# Editing a nanobody against a VapC family toxin

The target is a VapC family toxin from a type II toxin-antitoxin system of Nocardioides albidus; the sequence used may be one domain of it. Its binding site spans helices and loops, with hydrophobic side chains bordered by both acidic and basic ones.

Target sequence: MTALHLDTHVVVWLYIERHDKIPPDTRARISREPVRHSPIVRLELAYLQEIGRLTDSPDQVLGELDSALGLTETTHPFGHVVDKAAHPILGQPWFTRDPFDRLIVATALAEKSLLVTGDARIREHLPDHTIWD

Starting binder, a 120-residue nanobody: QVQLQESGGGLVQAGGSLRLSCAASGSSLTMFNWDWDRQAPGKQRELVATITGDGITNYADSVKGRFTISRDNAKNTVYLQMNSLKPEDTAVYYCNAETTYKGITLGDYWGQGTQVTVSS

Structure prediction before any mutation:
């Protein structure tokens, strides 16, 4: 199965209807292909609410996107994701020390999926495993 | 849905003062950063003043000492006090609210603009 994995800021932009932040071809793929997210995205949404950068809860955000797009949380074994995040990425040292970014990237890799992300550093280091066009 | 509305623009003589307001509705923007930008006819939009969520301000060199940005979180409103106005301050002034997370802009809202005209 070739689902797309959505990074946290993509989930936020879809929820608040800032579709202009997402390239048109990427938006088109999101609307027609299966979409998923890491449990870490849910944690980041909770954090954004806690610090006042989102008003709505993760359940509201993800529930609405499930209804609109079929966005679901992956059930991939979390221990496997953690193992991937704890070891060199595709045989190379990690390009980030942010454990949440590592876990989000590792989730997409573990499911052999593309990560939908506007993060330039992630795209630069993983051009074959990300989409932003 | 967040909406921003500017007000307080108008016609003023050189040396005069105006106070622009930008009111947000639909959501609290307490942790957002706010900007005032302006665009004169035939020119690119330029940044005038910023105020961060924690109250740090910055100004374009062309307005330092003359303009003051402030915020009133209780009214969900940001202000631009413009003193000692010059004809070159003539422009449409836009307010913007944005927030970031890990270097990425999450929310980015713009008002429709308010005209400021400074006559000589």
């Amino acid at each position: 199965m070739t689902a797309l994995h959505l990074d946290t800021h993509v989930v936020v932009w879809l929820y608040i209807e800032r579709h202009d932040k997402i390239p048109p071809d990427t938006r088109a793929r999101i609307s027609r292909e299966p979409v998923r997210h890491s449990p870490i995205v849910r944690l980041e949404l909770a954090y954004l609410q806690e610090i006042g950068r989102l008003t709505d809860s993760p359940d509201q955000v993800l529930g609405e996107l499930d209804s609109a797009l079929g966005l679901t949380e992956t059930t991939h074994p979390f221990g496997h994701v953690v193992d991937k995040a704890a070891h060199p990425i595709l045989g190379q040292p990690w390009f980030t020390r942010d454990p949440f970014d590592r876990l989000i990237v590792a989730t997409a890799l573990a499911e052999k999926s593309l990560l939908v992300t506007g993060d330039a550093r992630i795209r630069e280091h993983l051009p074959d495993h990300t989409i932003w066009d | 849905q967040v909406q921003l509305q500017e007000s307080g623009g108008g016609l003023v003589q050189a040396g005069g003062s105006l106070r622009l307001s930008c009111a947000a509705s639909g959501s609290s923007l307490t942790m957002f950063n706010w900007d005032w930008d302006r665009q004169a006819p035939g020119k690119q939009r330029e940044l005038v003043a910023t105020i961060t969520g924690d109250g740090i301000t910055n100004y374009a060199d062309s307005v330092k000492g003359r303009f003051t940005i402030s915020r009133d979180n209780a009214k969900n409103t940001v202000y631009l006090q413009m003193n000692s106005l010059k004809p070159e301050d003539t422009a449409v002034y836009y307010c913007n609210a944005e927030t970031t997370y890990k270097g990425i802009t999450l929310g980015d809202y713009w008002g429709q603009g308010t005209q400021v005209t400074v006559s000589s």

All structures and outcomes here are computed predictions, unsupported by affinity measurements. Numbering is sequential along each chain and follows no antibody scheme.

The starting binder works mainly through CDR3, its third complementarity-determining loop. Its Tyr101, Ile104 and Leu106 pack against the target's helices, while its Lys102 pairs with acidic residues. In CDR1, Met31 rests on target Gly52. Each design below is compared with the baseline, meaning the best design so far.

## Design 1: p.Thr30Ile

Binder Thr30, in CDR1, has no lasting contact with the target. With isoleucine in its place, predicted affinity increases, and this design becomes the baseline. Ile30 packs against target Ile16, Arg53 and Leu54. Neighboring binder Leu29 gains contacts with target Tyr15 and Ile16, plus a backbone hydrogen bond to Thr55. A nonpolar side chain probably helps CDR1 settle on this largely hydrophobic patch.

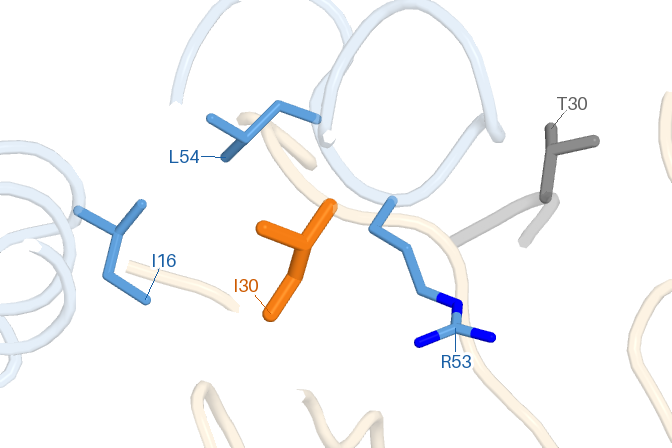
The p.Thr30Ile edit is overlaid on the new pose, with the old side chain gray, the new one orange, and target Ile16, Arg53 and Leu54 blue. The close-ups each come from a single predicted structure, whose polar contacts are dashed; a bond that most other predictions lack is treated as absent in the text.

## Design 2: p.Thr100Met/p.Lys102Glu/p.Asp108Gly

In CDR3, Thr100 makes a backbone hydrogen bond to target Arg53. Binder Lys102 forms salt bridges with target Glu44, Asp98 and Asp101, as binder Asp108 does with Arg18 and Lys21. Replacing all three sends computed binding far down, and no reliable pose emerges. Glutamate facing an acidic cluster is a plausible cause, as is losing the aspartate, but their effects cannot be separated.

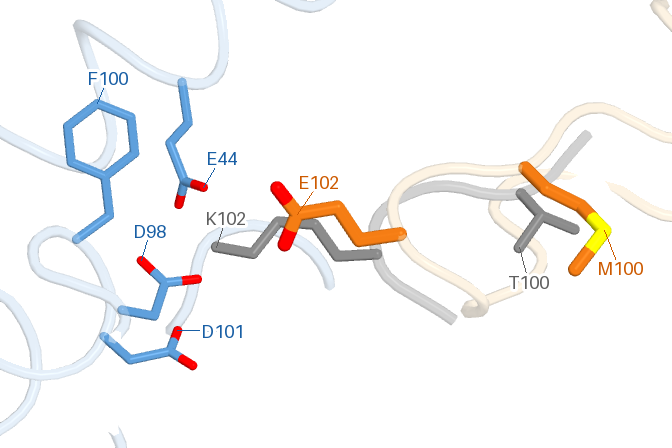
The p.Lys102Glu and p.Thr100Met edits appear with target Glu44, Asp98, Phe100 and Asp101.

## Design 3: p.Ile30Arg

Arginine replaces binder Ile30, which lies against target Ile16, Arg53 and Leu54. The design ranks lower, so isoleucine stays. The binder's placement becomes uncertain; a positive charge probably suits neither the hydrophobic residues nor nearby Arg53.

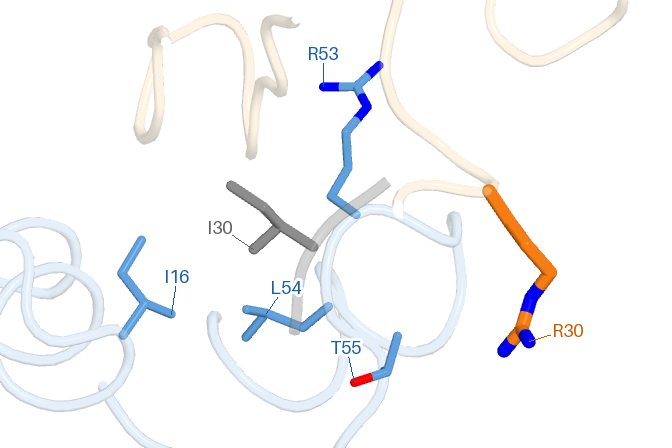
The p.Ile30Arg variant is laid onto the baseline pose beside target Ile16, Arg53, Leu54 and Thr55.

## Design 4: p.Thr99Val

Thr99 in CDR3, which only grazes target Arg53, becomes the similarly shaped valine. Predicted affinity increases greatly, making this the new baseline.

Val99 packs against Arg53, probably because a methyl group suits the arginine's hydrocarbon stem better than a hydroxyl does. CDR1 also rearranges. Binder Ser28 takes over from Leu29 in pairing with the backbone of target Thr55, and it hydrogen-bonds to Asp56. Binder Leu29 leaves target Tyr15, while Ile30 reaches target Gly52. Either the local packing or this rearrangement could account for the gain.

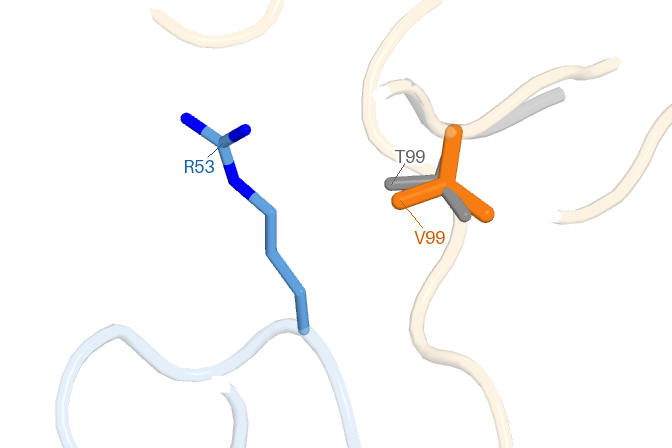
The p.Thr99Val edit is shown beside target Arg53.

## Design 5: p.Glu98His

Histidine replaces binder Glu98, a CDR3 residue with no persistent target contact. The edit is computed to be strongly unfavorable and is discarded. His98 also stays clear of the target. Although binder Tyr109 gains packing with target Arg18, CDR1 reverts to pairing Leu29 with target Thr55, and Ser28 loses its bond to Asp56. Glu98 may therefore support the loops' arrangement indirectly.

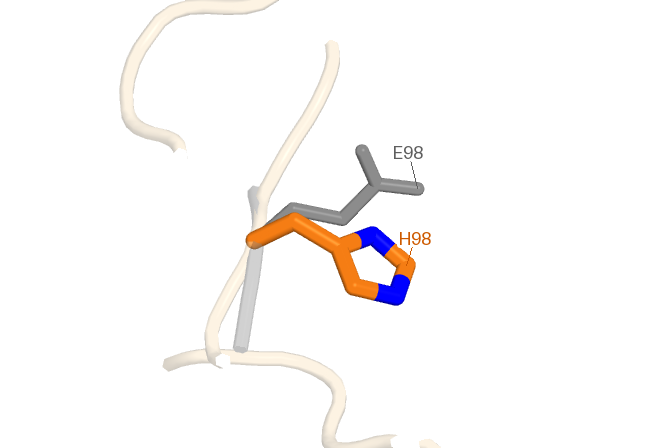
The p.Glu98His edit is shown with no target residue near enough to draw.

## Design 6: p.Leu29Tyr

Leu29 in CDR1 rests on target Ile16. With tyrosine here, the design ranks far lower and the baseline stands. Tyr29 touches both target Tyr15 and Ile16 and pairs with the Thr55 backbone. However, binder Ser28 loses that pairing and its Asp56 bond, and Ile30 leaves target Gly52. The added contacts seem to draw CDR1 into a poorer arrangement.

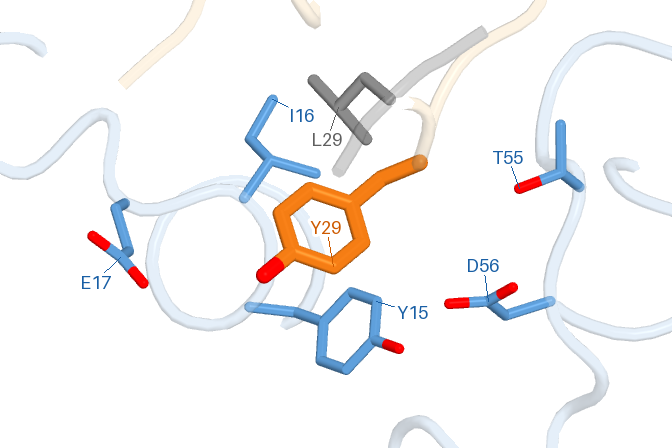
The p.Leu29Tyr edit is overlaid on the new pose, near target Tyr15, Ile16, Thr55 and Asp56.

## Design 7: p.Thr105Arg

Thr105 in CDR3 makes a backbone hydrogen bond to target Trp13. When it becomes arginine, computed binding goes down sharply, so threonine remains. The backbone bond survives, but binder Asp108 loses its salt bridges with target Arg18 and Lys21. An extra positive charge near this basic patch may repel it or compete for the aspartate.

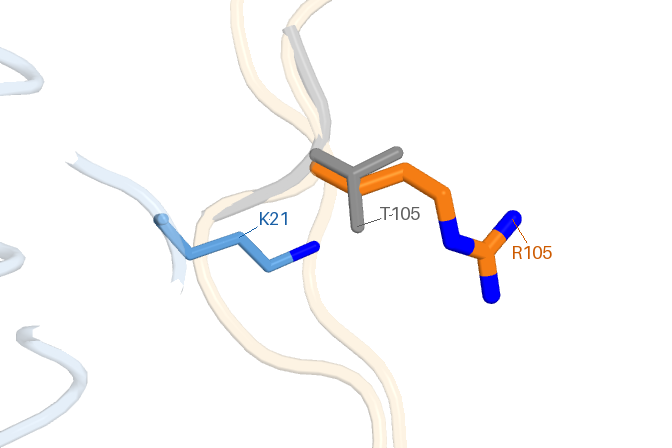
The p.Thr105Arg edit appears next to target Lys21.

## Design 8: p.Thr105Arg/p.Leu106Tyr/p.Tyr109Thr

The same arginine now accompanies edits at binder Leu106, which packs against target His9, Val12 and Leu48, and binder Tyr109, which brushes Ile16 and Arg18. The combination ranks far below the baseline. Tyr106 keeps the leucine's contacts and adds target Thr8, the backbone bonds to Trp13 persist, and Thr109 skims Arg18. These contacts do not explain the drop, and since p.Thr105Arg is costly alone, the other edits cannot be judged.

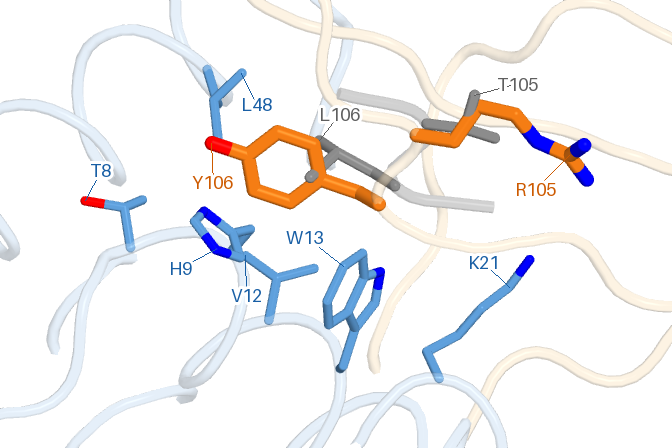
The p.Leu106Tyr and p.Thr105Arg edits are shown among target Thr8, His9, Val12, Trp13, Lys21 and Leu48.

## Design 9: p.Ser27Gly

Glycine replaces Ser27, a CDR1 residue in marginal contact with target Thr55. Predicted affinity decreases, and serine is retained. Gly27 makes no stable contact, while binder Tyr109 gains packing with target Arg18. The contacts explain little, though glycine may make the loop more flexible and so costlier to order.

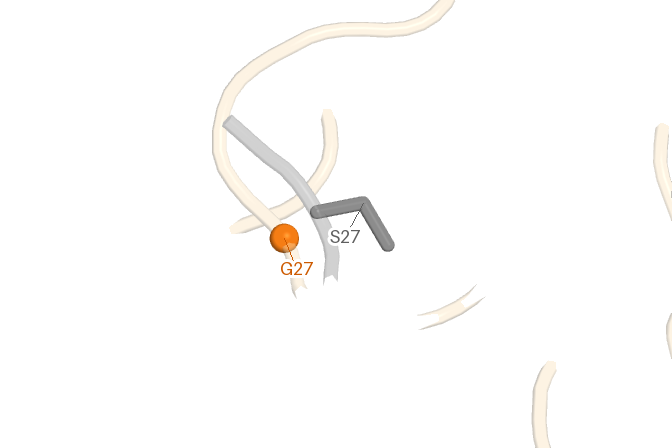
The p.Ser27Gly edit is shown with no target residue in drawing range.

## Design 10: p.Leu29Gln

Binder Leu29, the partner of target Ile16, now becomes glutamine. Computed binding goes down steeply, leaving the baseline unchanged. Gln29 packs against target Tyr15 and Ile16 and pairs with Thr55. Again binder Ser28 loses its backbone pairing and Asp56 bond, and Ile30 leaves target Gly52. That glutamine and tyrosine act alike suggests the loop's arrangement matters more than extra contact at this position.

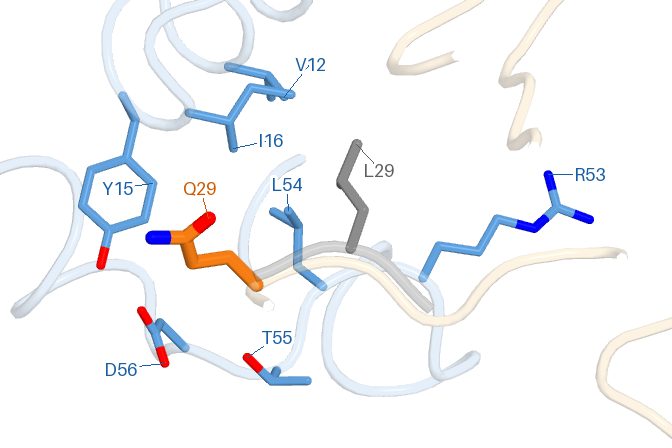
The p.Leu29Gln edit appears with target residues including Tyr15, Ile16, Thr55 and Asp56.

## Design 11: p.Ser27Asn/p.Ile30Pro/p.Tyr109His

In this baseline, binder Ile30 packs against target Gly52 and Thr55 and pairs with the Arg53 backbone; binder Ser27 and Tyr109 touch the target only lightly. Editing all three is computed to be highly unfavorable, and none is kept. Pro30 merely grazes target Thr55, Asn27 brushes Tyr15, and His109 packs against Arg18. Binder Ser28 loses its backbone bonds to Thr55. Proline, which lacks an amide hydrogen, could disrupt this backbone pairing, although its effect is not isolated.

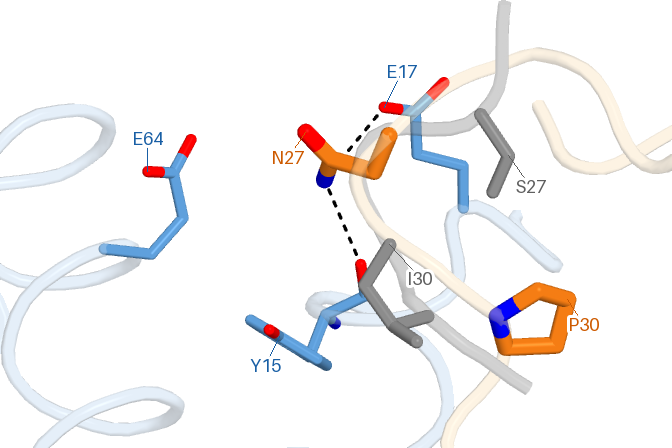
The p.Ile30Pro and p.Ser27Asn edits are overlaid on the new pose, with target Tyr15, Glu17 and Glu64.

## Design 12: p.Leu29Phe/p.Thr100Ile/p.Tyr109Leu

These edits replace binder Leu29, on target Ile16; Thr100, bonded to target Arg53; and Tyr109, at the edge of target Ile16 and Arg18. The design ranks much lower and is set aside. Phe29 spreads over target Tyr15, Ile16, Leu54, Asp56 and Val61 and takes the Thr55 pairing from binder Ser28. Neither Ile100 nor Leu109 holds a contact. The familiar CDR1 shift and the lost Arg53 bond may both contribute.

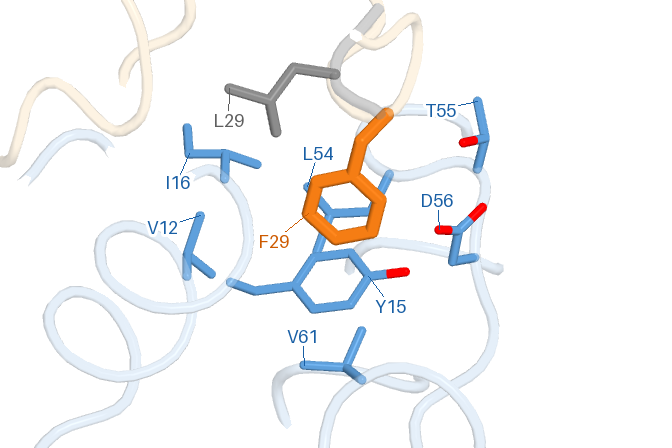
The p.Leu29Phe edit is shown with target residues including Tyr15, Ile16, Leu54, Asp56 and Val61.

## Design 13: p.Phe32Leu/p.Thr52Asp/p.Thr100Gly

Phe32 in CDR1 packs against target Arg53, Thr100 in CDR3 makes a backbone hydrogen bond to it, and Thr52 in CDR2 has no regular target partner. With all three replaced, computed binding goes up, and the edits enter the baseline together. Leu32 and Gly100 preserve the Arg53 interactions, and Asp52 remains out of contact. The unchanged contacts offer no explanation, and no single edit can be credited.

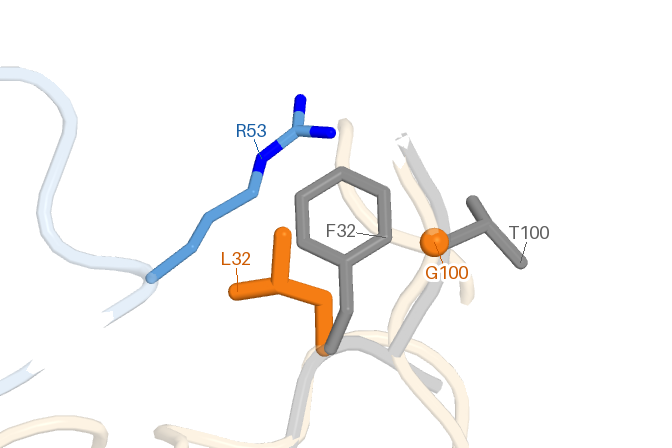
The p.Thr100Gly and p.Phe32Leu edits appear with target Arg53.

## Design 14: p.Leu106Pro

Proline replaces binder Leu106, which sits against target His9, Val12 and Leu48 and makes a backbone hydrogen bond to Trp13. Predicted affinity decreases sharply, so leucine stays. The complex can no longer be modelled with confidence. Proline probably both removes hydrophobic packing and distorts the CDR3 backbone.

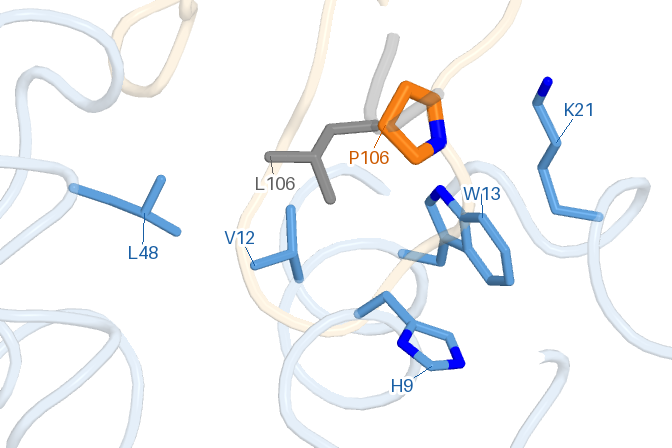
The p.Leu106Pro variant is laid onto the baseline pose among target His9, Val12, Trp13, Lys21 and Leu48.

## Design 15: p.Asp108Pro

Asp108 in CDR3 forms salt bridges with target Arg18 and Lys21 and a backbone hydrogen bond to Arg18. The proline variant ranks far lower and is dropped. It has no dependable pose, which could reflect the missing charge, the constrained backbone or both.

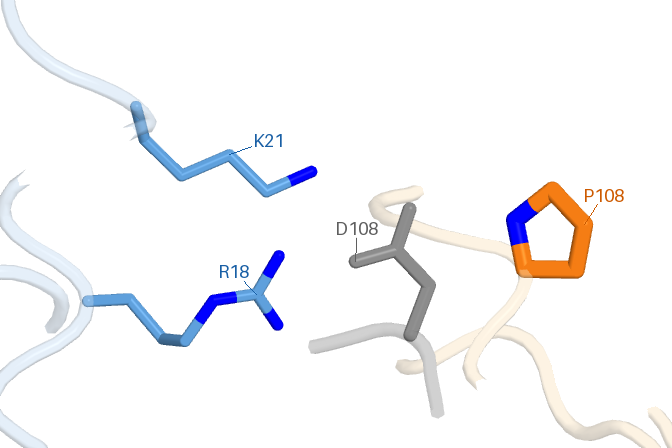
The p.Asp108Pro variant is laid onto the baseline pose beside target Arg18 and Lys21.

## Design 16: p.Tyr101Lys/p.Ile104Tyr/p.Tyr109Trp

Binder Tyr101 hydrogen-bonds to target Glu44 and packs against it, Tyr47 and Leu48. Further along CDR3, Ile104 lies on target His9 and Trp13, and Tyr109 now rests on target Arg18. The three edits are computed to be very unfavorable together, and the baseline holds. No trustworthy pose results. Lysine may be a poor substitute for the aromatic ring, or the larger residues may not fit.

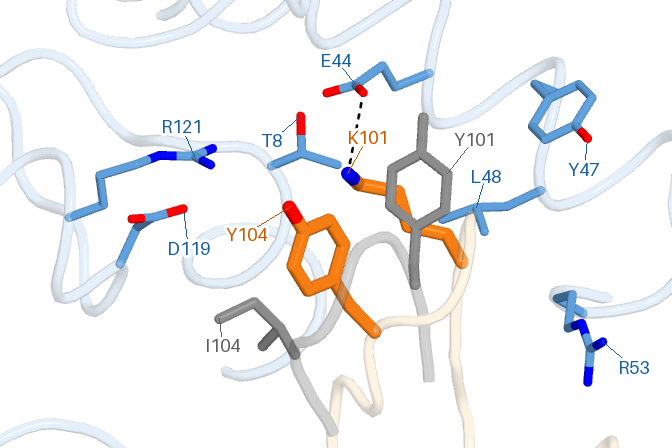
The p.Tyr101Lys and p.Ile104Tyr edits appear with target residues including Glu44, Tyr47, Leu48 and Asp119.

## Design 17: p.Asp108Ser

Serine replaces binder Asp108, the charged partner of target Arg18 and Lys21. Computed binding goes down by a wide margin, and aspartate is kept. Ser108 hardly reaches Arg18, and binder Ser28 loses its hydrogen bond to target Asp56. Because serine lacks proline's backbone constraint, loss of the salt bridges is the simplest explanation for both results.

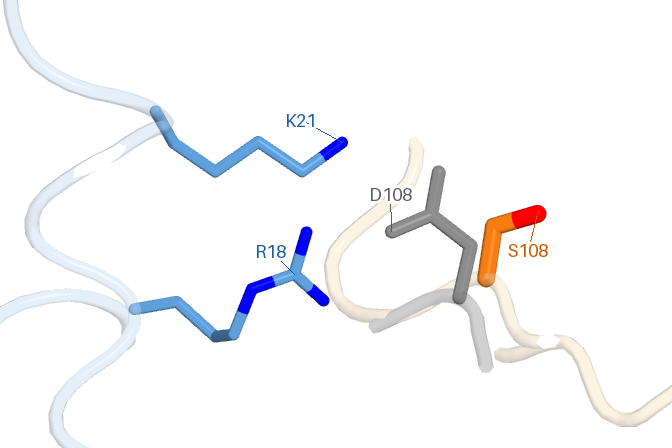
The p.Asp108Ser edit is shown with target Arg18 and Lys21.

## The resulting nanobody

Design 13 is the best overall, carrying p.Thr30Ile/p.Phe32Leu/p.Thr52Asp/p.Thr99Val/p.Thr100Gly. It ranks far higher than the starting binder, and its interface is predicted with confidence.

Final sequence: QVQLQESGGGLVQAGGSLRLSCAASGSSLIMLNWDWDRQAPGKQRELVATIDGDGITNYADSVKGRFTISRDNAKNTVYLQMNSLKPEDTAVYYCNAEVGYKGITLGDYWGQGTQVTVSS

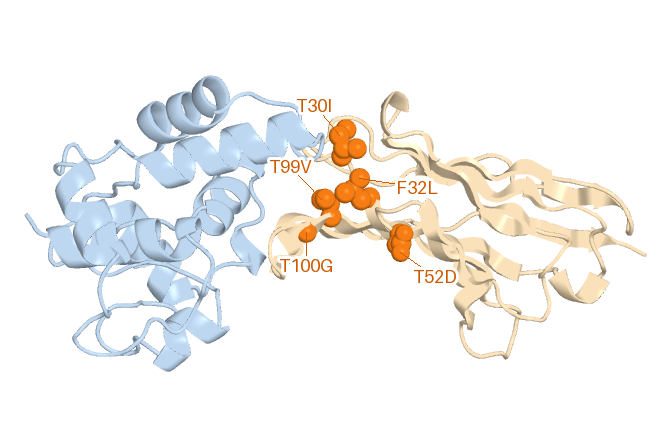
The final complex is shown with the target pale blue, the binder pale orange, and side chains that differ from the start as orange spheres.

## What this target wants from a binder

The predictions favor a CDR3 that matches both charged patches: positive Lys102 for target Glu44, Asp98 and Asp101, and negative Asp108 for target Arg18 and Lys21. They also favor aromatic or aliphatic packing on the helices, with binder Tyr101 against target Glu44, Tyr47 and Leu48, Ile104 against His9 and Trp13, and Leu106 against His9, Val12 and Leu48. Single edits support Leu106 and Asp108; the evidence for the others comes from contacts and combined edits.

Around target Arg53, the favored binder side chains are nonpolar, notably Ile30 and Val99, with Leu32 alongside. Binder positions 100 and 105 contribute backbone hydrogen bonds. In the preferred CDR1 arrangement, Ser28 bonds to target Thr55 and Asp56 while Leu29 rests on target Ile16.

The predictions disfavor arginine at binder positions 30 and 105, proline at 106, loss of the charge at 108, glycine at 27, and replacements at 29 that take the Thr55 pairing from Ser28. They also favor glutamate over histidine at binder position 98, so even a residue with no lasting target contact should be edited with care.